# Antibody substitutions against a bacterial (2Fe-2S)-binding protein

Target, a bacterial (2Fe-2S)-binding protein: MRTYTVEVEGFEPFAIDEGAKLALAIERAGIDISHRCGGNARCTTCRVAFLSKEPPMGAKEHDCLEEDGVLGEFRLSCQIRADRDMRVRVLMRASEQGWDPGVELEP

Starting Fv, numbered sequentially along its heavy chain (HC) and light chain (LC): VH: QVQLVQSGAEVKKPGASVKVSCKASGYTFTKSAMHWVRQAPGQGLEWIGKIRPKRGETHFNQKFEDRATLTVDRSTSTVYMELSSLRSEDTAVYYCAKFESRSKRYWGQGTTVTVSS VL: DIQMTQSPSSLSASVGDRVTITCRTSGNIYNELAWYQQKPGKAPKLLIYNAKKLQDAVPSRFSGSGSGTDYTLTISSLQPEDFATYYCQHYLFVIWTFGGGTKVEIK

Predicted complex (target, then binder):
Amino acid sequence: MRTYTVEVEGFEPFAIDEGAKLALAIERAGIDISHRCGGNARCTTCRVAFLSKEPPMGAKEHDCLEEDGVLGEFRLSCQIRADRDMRVRVLMRASEQGWDPGVELEP
Amino acid sequence: QVQLVQSGAEVKKPGASVKVSCKASGYTFTKSAMHWVRQAPGQGLEWIGKIRPKRGETHFNQKFEDRATLTVDRSTSTVYMELSSLRSEDTAVYYCAKFESRSKRYWGQGTTVTVSS
Amino acid sequence: DIQMTQSPSSLSASVGDRVTITCRTSGNIYNELAWYQQKPGKAPKLLIYNAKKLQDAVPSRFSGSGSGTDYTLTISSLQPEDFATYYCQHYLFVIWTFGGGTKVEIK
């Protein structure tokens, strides 16, 4: 399986398998990214800012961000499947919010 | 131009339900969430909930979760807010509002709901 | 959910006074905070968004400051038309929360 490199700003880079969910890979790397809705593009807590070229945005992610008036401000890592090397900043850490990360992410 | 036009004032008895409408125009209805906010006389602003019209997805303030319902009619670009099991404390002005971006805010004219025995 | 505490609940001040209103949150809201002015019988009017950004046509005597969990609205020189109630509001994700309000009365 092809792999890519993910670099989360402020943390050591890690490998991600092609097609793997970005939010889950970040969490498995020990980074406390929020995902209060469990990765269903509802809550927008799995926010990342891309520091490298963004992958394409799917319809579910697009519609959620557009209806909330934040389209273009960040990406939802629960809606991103790895297709390239990615460098991102995690925008909502659960520890910084005082809450648990949320509903368990599915692969 | 964006306009949010709400239905008229309501007087209800305790235990009844009220359904307030908010008709949107001047934008693509399914591209923007609609929020509901109320304000009791002499009191602060209180968020009730929101609906994303495209798929009907809703989120509520926990306080209202068991009594509030938000629905849409996409053919008329209208959002409905229903509040059941009314109490005198539900007497308030009810607003629909849309936040198109971080800097753009649009409010309906408000609907007065009076709950009296 | 993130709680908001706004203080004071009311104040009396003279024309020309510097007025400071504070809003504290139970978790980091990353400057996703608005300040509103509301006069009797009217819908709220947006003054400040993203904690510090002045809305168009709002007088420069209004300013916002703070970050993280502590935010402040300042009116540098109170004018007679500034008699109103002021609210903070976070819009961090799908849930909105308003502060309890601060009624500003002109002596």

All structures and binding outcomes here came from computation, and none was measured.

## CDR-H2 and CDR-L1

The first mutant combined HC R52K with LC N31G. HC Arg52 had packed against target Arg42 and Glu67, hydrogen-bonded to the Arg42 backbone and formed a salt bridge with Asp68, while LC Asn31 had no stable contact. The mutant was expected to bind about as well as the parent, and neither substitution was kept. The lysine held Glu67 and Asp68 but lost Arg42, and the glycine made no lasting contact. New packing by LC Phe93 and Val94 may have compensated.

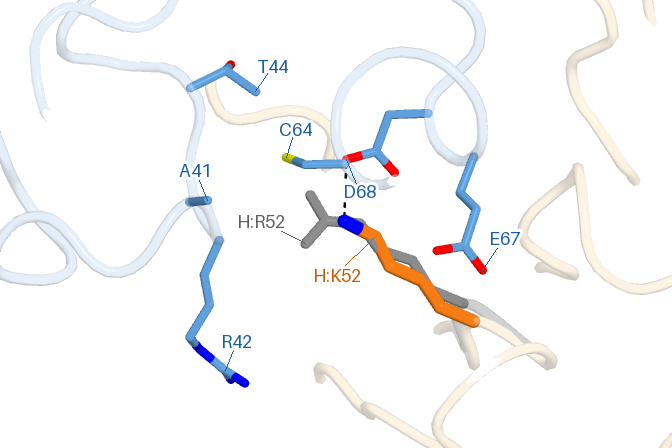
HC R52K near Arg42, Glu67 and Asp68, with the old side chain in gray, the new one in orange and target residues in blue. In every panel, a dashed line is a polar contact in that particular model; only those that persist from model to model count as bonds in the text.

HC R55L replaced an arginine that formed a salt bridge with target Asp63. The result was expected to be a weaker binder. Leucine found no stable partner, probably because a shorter, uncharged side chain had little to offer a carboxylate.

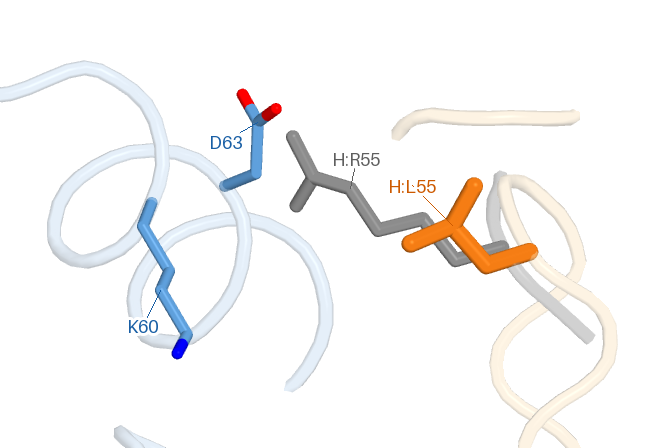
HC R55L beside target Lys60 and Asp63.

LC N28R altered a residue whose backbone hydrogen-bonded to target Gln97. Predicted binding was essentially unchanged, and the parent stayed. Arginine made the same bond, which suggested that the main chain did the work here.

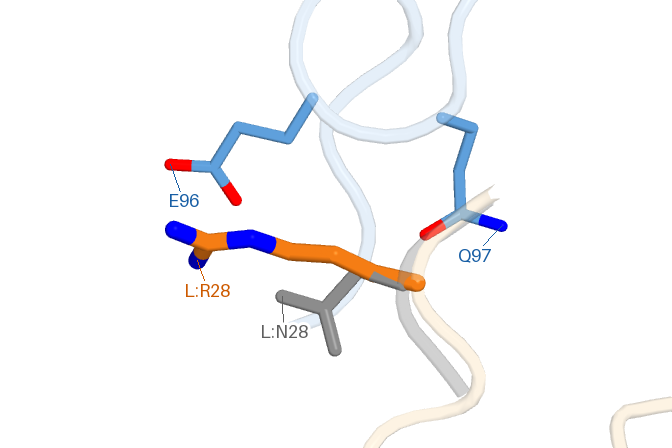
LC N28R beside target Glu96 and Gln97.

HC P53I and LC Y30F came together. The proline had only grazed target Glu67, whereas the tyrosine packed against Met92 and Gln97 and hydrogen-bonded to Glu96 and Gln97. This mutant was expected to be a stronger binder and became the parent.

HC Ile53 made a backbone hydrogen bond to Glu67, plausibly through the amide hydrogen that proline lacks, and HC Ala33 gained packing and another hydrogen bond there. LC Phe30 gave up the tyrosine's hydrogen bonds but lay against Met92, Glu96 and Gln97. Neither substitution was tested alone, so the credit could not be divided.

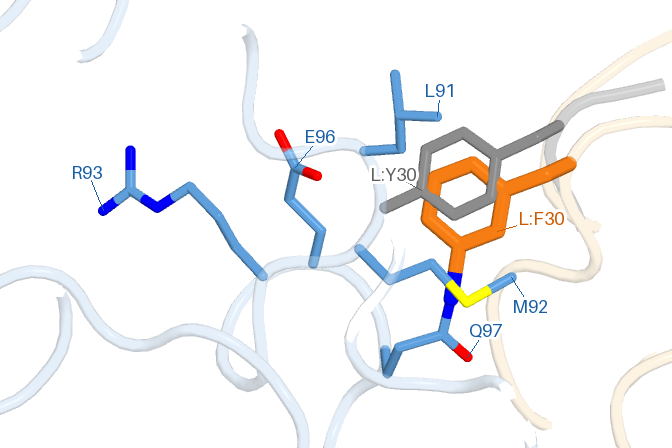
LC Y30F among target Met92, Glu96 and Gln97.

## Around target Glu67 and Asp68

HC S32Q lengthened a CDR-H1 serine that lightly brushed target Glu67. A weaker binder was expected. Glutamine only skimmed Glu66 and Glu67, while HC Ala33 lost its recently gained contacts and HC Arg55 its salt bridge with Asp63. New hydrogen bonds from HC Lys31 and Arg55 apparently did not make up for the disturbance.

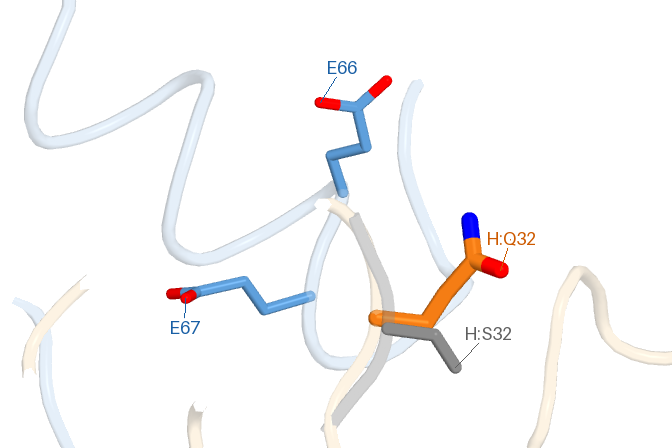
HC S32Q beside target Glu66 and Glu67.

HC K50I removed a lysine that was salt-bridged to target Asp68. This mutant was expected to bind more weakly than the parent. Isoleucine hardly reached Asp68, and HC Ala33 lost a hydrogen bond to Glu67. The aspartate probably needed the lysine's charge even with HC Arg52 nearby.

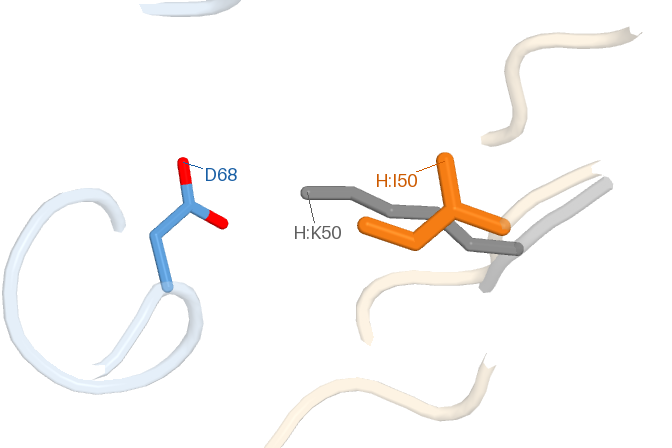
HC K50I beside target Asp68.

HC A33Y put an aromatic ring on a residue that packed against target Glu67 and hydrogen-bonded to it through the backbone. The mutant was expected to be a far weaker binder. No reliable bound arrangement emerged, so its contacts could not be read. A backbone lying this close to the target likely left no room for tyrosine.

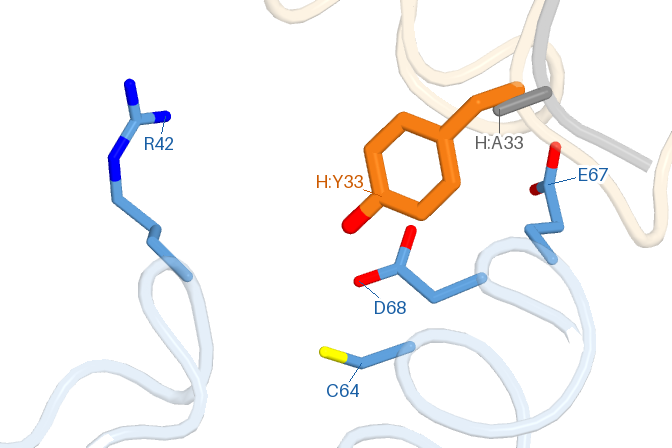
HC A33Y laid onto the parent's pose, with target Arg42, Cys64, Glu67 and Asp68.

## CDR-L3, the CDR-H2 backbone and CDR-L1

LC F93W enlarged a CDR-L3 ring that rested on target Thr45 and Trp99. Expected to be a stronger binder, this mutant took over as the parent. Tryptophan kept those contacts and also reached Arg36 and Cys43. The broader indole probably covered this loop surface more fully, outweighing a hydrogen bond lost between HC Ala33 and Glu67.

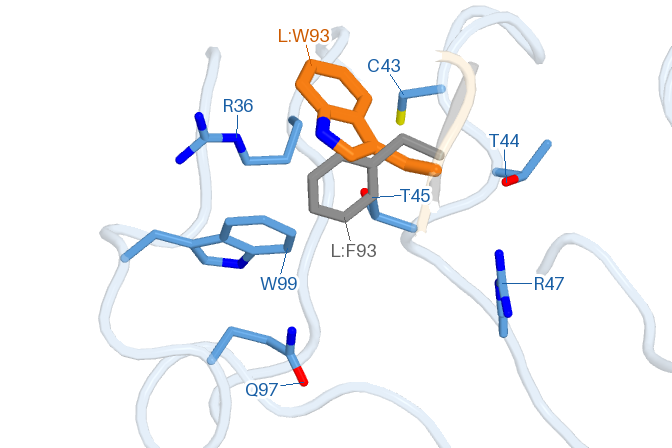
LC F93W among target Arg36, Cys43, Thr45 and Trp99.

HC I53R changed the residue whose backbone hydrogen-bonded to target Glu67. The prediction was for a weaker binder. Arginine preserved that bond but formed no salt bridge, despite the acidic surroundings. Farther away, LC Phe30 lost its packing on Gln97 and LC Asp1 gained a salt bridge with Arg36. These contacts did not clearly explain the decline.

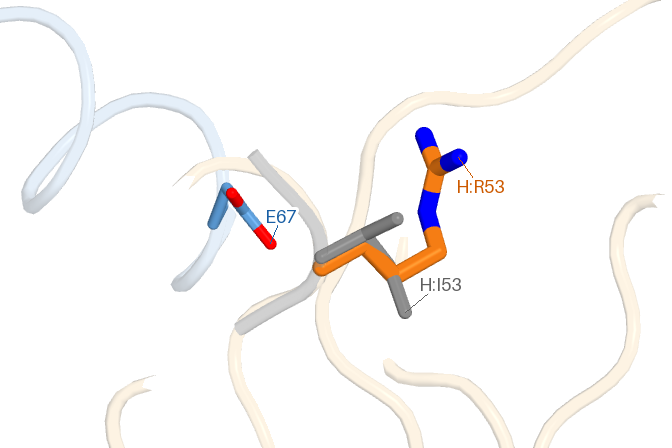
HC I53R beside target Glu67.

LC F30Q exchanged a ring, by then packed against target Glu96 and Gln97, for a flexible amide. The mutant was expected to be a stronger binder and was adopted as the parent.

Glutamine hydrogen-bonded to the backbone of target Leu91, and HC His59 gained a bond to the Arg42 backbone. Salt bridges from HC Glu57 to Arg42 and LC Glu32 to Arg47 disappeared, but so did a close approach of like charges between HC Arg102 and target Arg47. The new hydrogen bonds and reduced repulsion may have been worth more than the lost pairings.

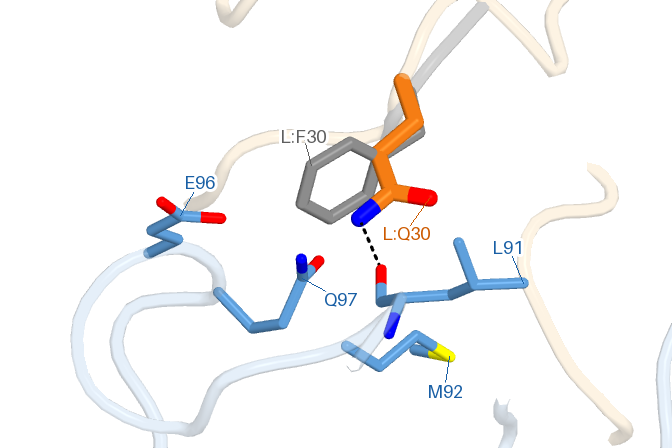
LC F30Q among target Leu91, Met92, Glu96 and Gln97.

## CDR-H2 between target Arg42 and the acidic helix

HC R52H replaced an arginine that now packed against target Cys64 and Glu67, while still bonding to the Arg42 backbone and pairing with Asp68. A far weaker binder was expected. Histidine kept the packing, but had a hydrogen bond to Asp68 in place of the salt bridge and no bond to Arg42. HC Thr58 and LC Leu92 also lost backbone bonds, to Arg42 and Arg47 respectively. The short, mostly neutral ring probably could not span both target segments.

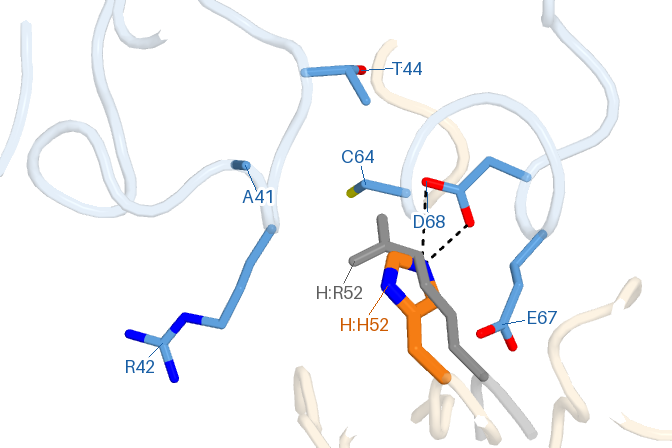
HC R52H among target Arg42, Cys64, Glu67 and Asp68.

HC R55S shortened a side chain that lay against target Lys60 and formed a salt bridge with Asp63. This mutant was expected to be a weaker binder. Serine lost both contacts and merely grazed Glu67. With polar serine and hydrophobic leucine each falling short, the position seemed to need reach and positive charge.

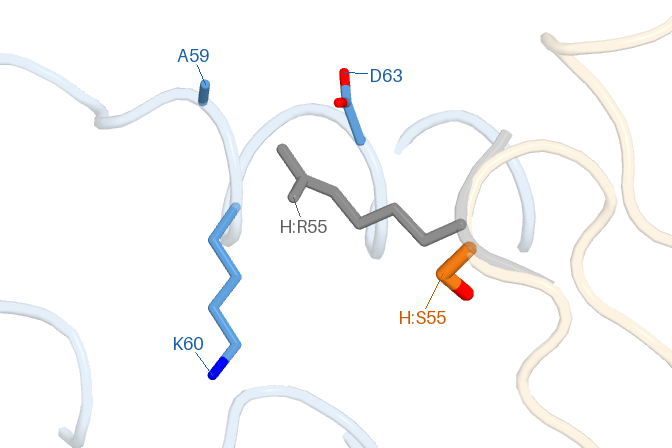
HC R55S beside target Ala59, Lys60 and Asp63.

HC E57L took the charge off a glutamate that packed against target Arg42, with no salt bridge in this parent. Binding was expected to weaken. Leucine kept the packing, but HC His59 lost its bond to Arg42, and HC Arg55 lost Asp63 and sat close to the like charge of Lys60. The glutamate may have helped organize this very basic loop.

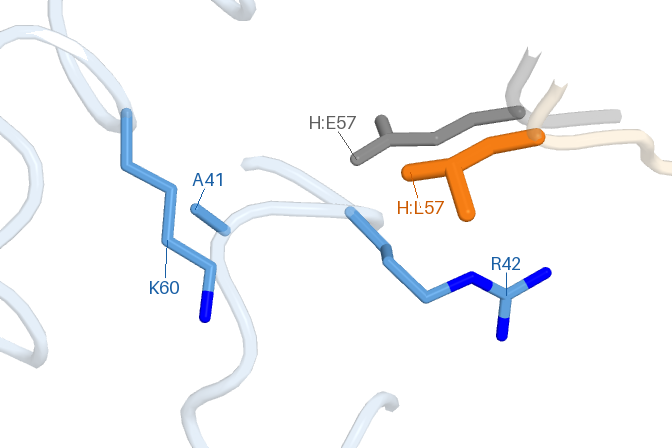
HC E57L beside target Ala41, Arg42 and Lys60.

HC R52K was then made alone, replacing the arginine that linked target Arg42 with Cys64, Glu67 and Asp68. On this parent it was expected to give a far weaker binder. Lysine retained Glu67 and the Asp68 salt bridge but lost Arg42 and Cys64, and LC Trp93 came away from Cys43.

Charge alone was evidently insufficient. The first mutant had also lost the Arg42 bond, yet with little net effect, so either the interface had come to depend more on arginine or LC N31G had masked the cost.

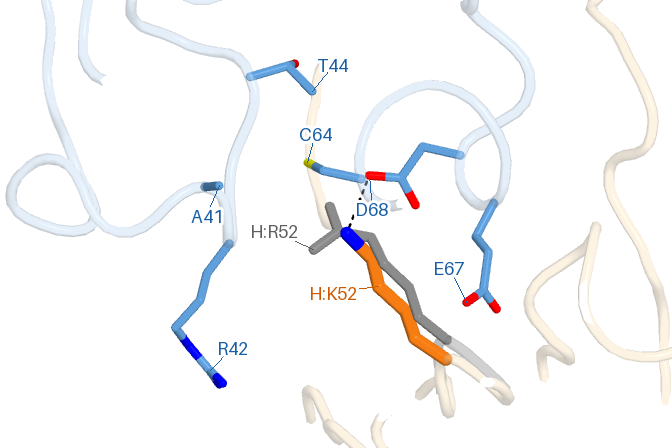
HC R52K among target Arg42, Cys64, Glu67 and Asp68.

Another mutant paired HC R52K with LC W93F. The arginine had held those same partners, and the tryptophan had covered target Arg36, Cys43, Thr45 and Trp99. The combination was expected to bind far more weakly. Lysine again kept only Glu67 and Asp68, and phenylalanine missed Cys43. Because R52K alone was so costly, the smaller ring's share was unclear.

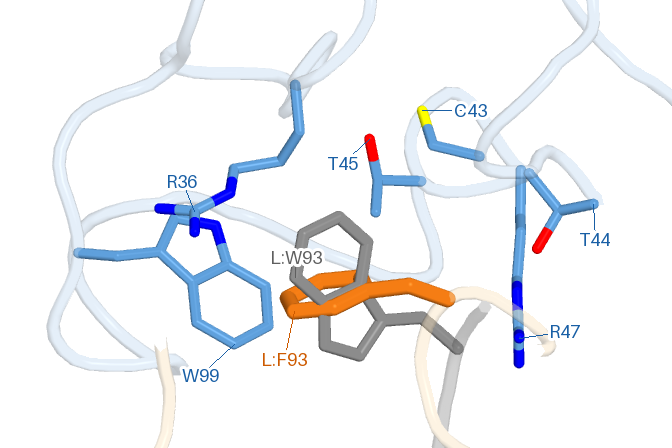
LC W93F among target Arg36, Cys43, Thr45 and Trp99.

HC R52K was also combined with HC S101T, changing both the arginine between target Arg42 and Asp68 and a CDR-H3 serine with no stable contact. The expected result was a much weaker binder. Lysine lost Arg42 and Cys64 as before, and threonine only brushed target Gly69, apparently too little to compensate.

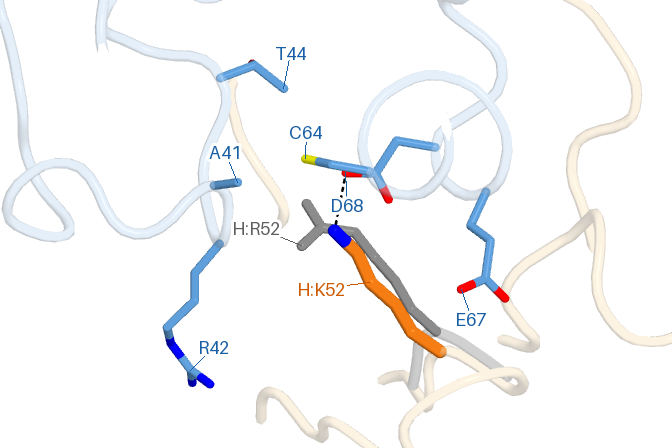
HC R52K, from the mutant also carrying HC S101T, among target Arg42, Cys64, Glu67 and Asp68.

## CDR-H1 at target Glu67

HC A33H replaced the alanine that packed against target Glu67 and shared a main-chain hydrogen bond with it. This mutant was expected to be a far weaker binder. Histidine hydrogen-bonded to Asp68, but its hold on Glu67 was gone, as were the HC Lys50 salt bridge to Asp68 and the HC Ile53 bond to Glu67. New salt bridges elsewhere did not offset this. As with tyrosine, a ring probably crowded a site suited to a methyl group.

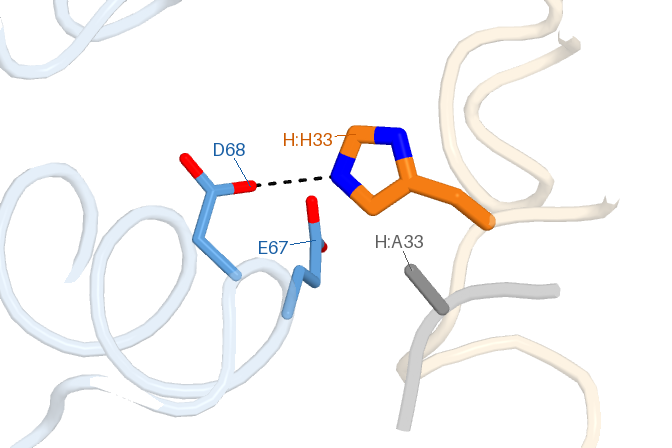
HC A33H beside target Glu67 and Asp68.

## The complex as a whole

The best design carried HC P53I, LC Y30Q (reached through phenylalanine) and LC F93W, and was expected to be a far stronger binder than the starting Fv, with a confidently modelled interface.

Its sequence was: VH: QVQLVQSGAEVKKPGASVKVSCKASGYTFTKSAMHWVRQAPGQGLEWIGKIRIKRGETHFNQKFEDRATLTVDRSTSTVYMELSSLRSEDTAVYYCAKFESRSKRYWGQGTTVTVSS VL: DIQMTQSPSSLSASVGDRVTITCRTSGNIQNELAWYQQKPGKAPKLLIYNAKKLQDAVPSRFSGSGSGTDYTLTISSLQPEDFATYYCQHYLWVIWTFGGGTKVEIK

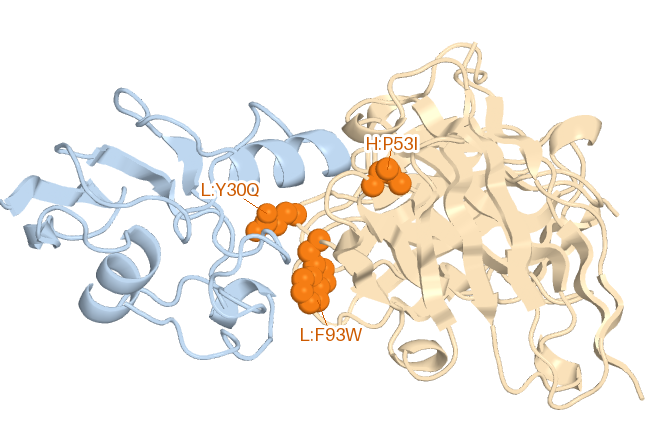
The final complex, with the target in pale blue, the binder in pale orange and side chains that differ from the start as orange spheres.

## What this target wants

The predictions favored positive side chains facing the target's acidic stretch: HC Lys50 and Arg52 at Asp68, and HC Arg55 at Asp63, which the untested HC Lys54 also engaged. In the best design, HC 52 needed arginine specifically, probably to reach the Arg42 backbone as well. Target Glu67 was held largely through the binder's main chain, favoring small residues at HC 32 and 33. Isoleucine did better than arginine at HC 53, and glutamate better than leucine at HC 57.

On the light chain, the predictions favored tryptophan at LC 93, spread across target Arg36, Cys43, Thr45 and Trp99, and glutamine at LC 30, bonded to the Leu91 backbone. They argued against rings at HC 33, removing the charge at HC 50 or 55, and treating lysine or histidine as a stand-in for HC Arg52.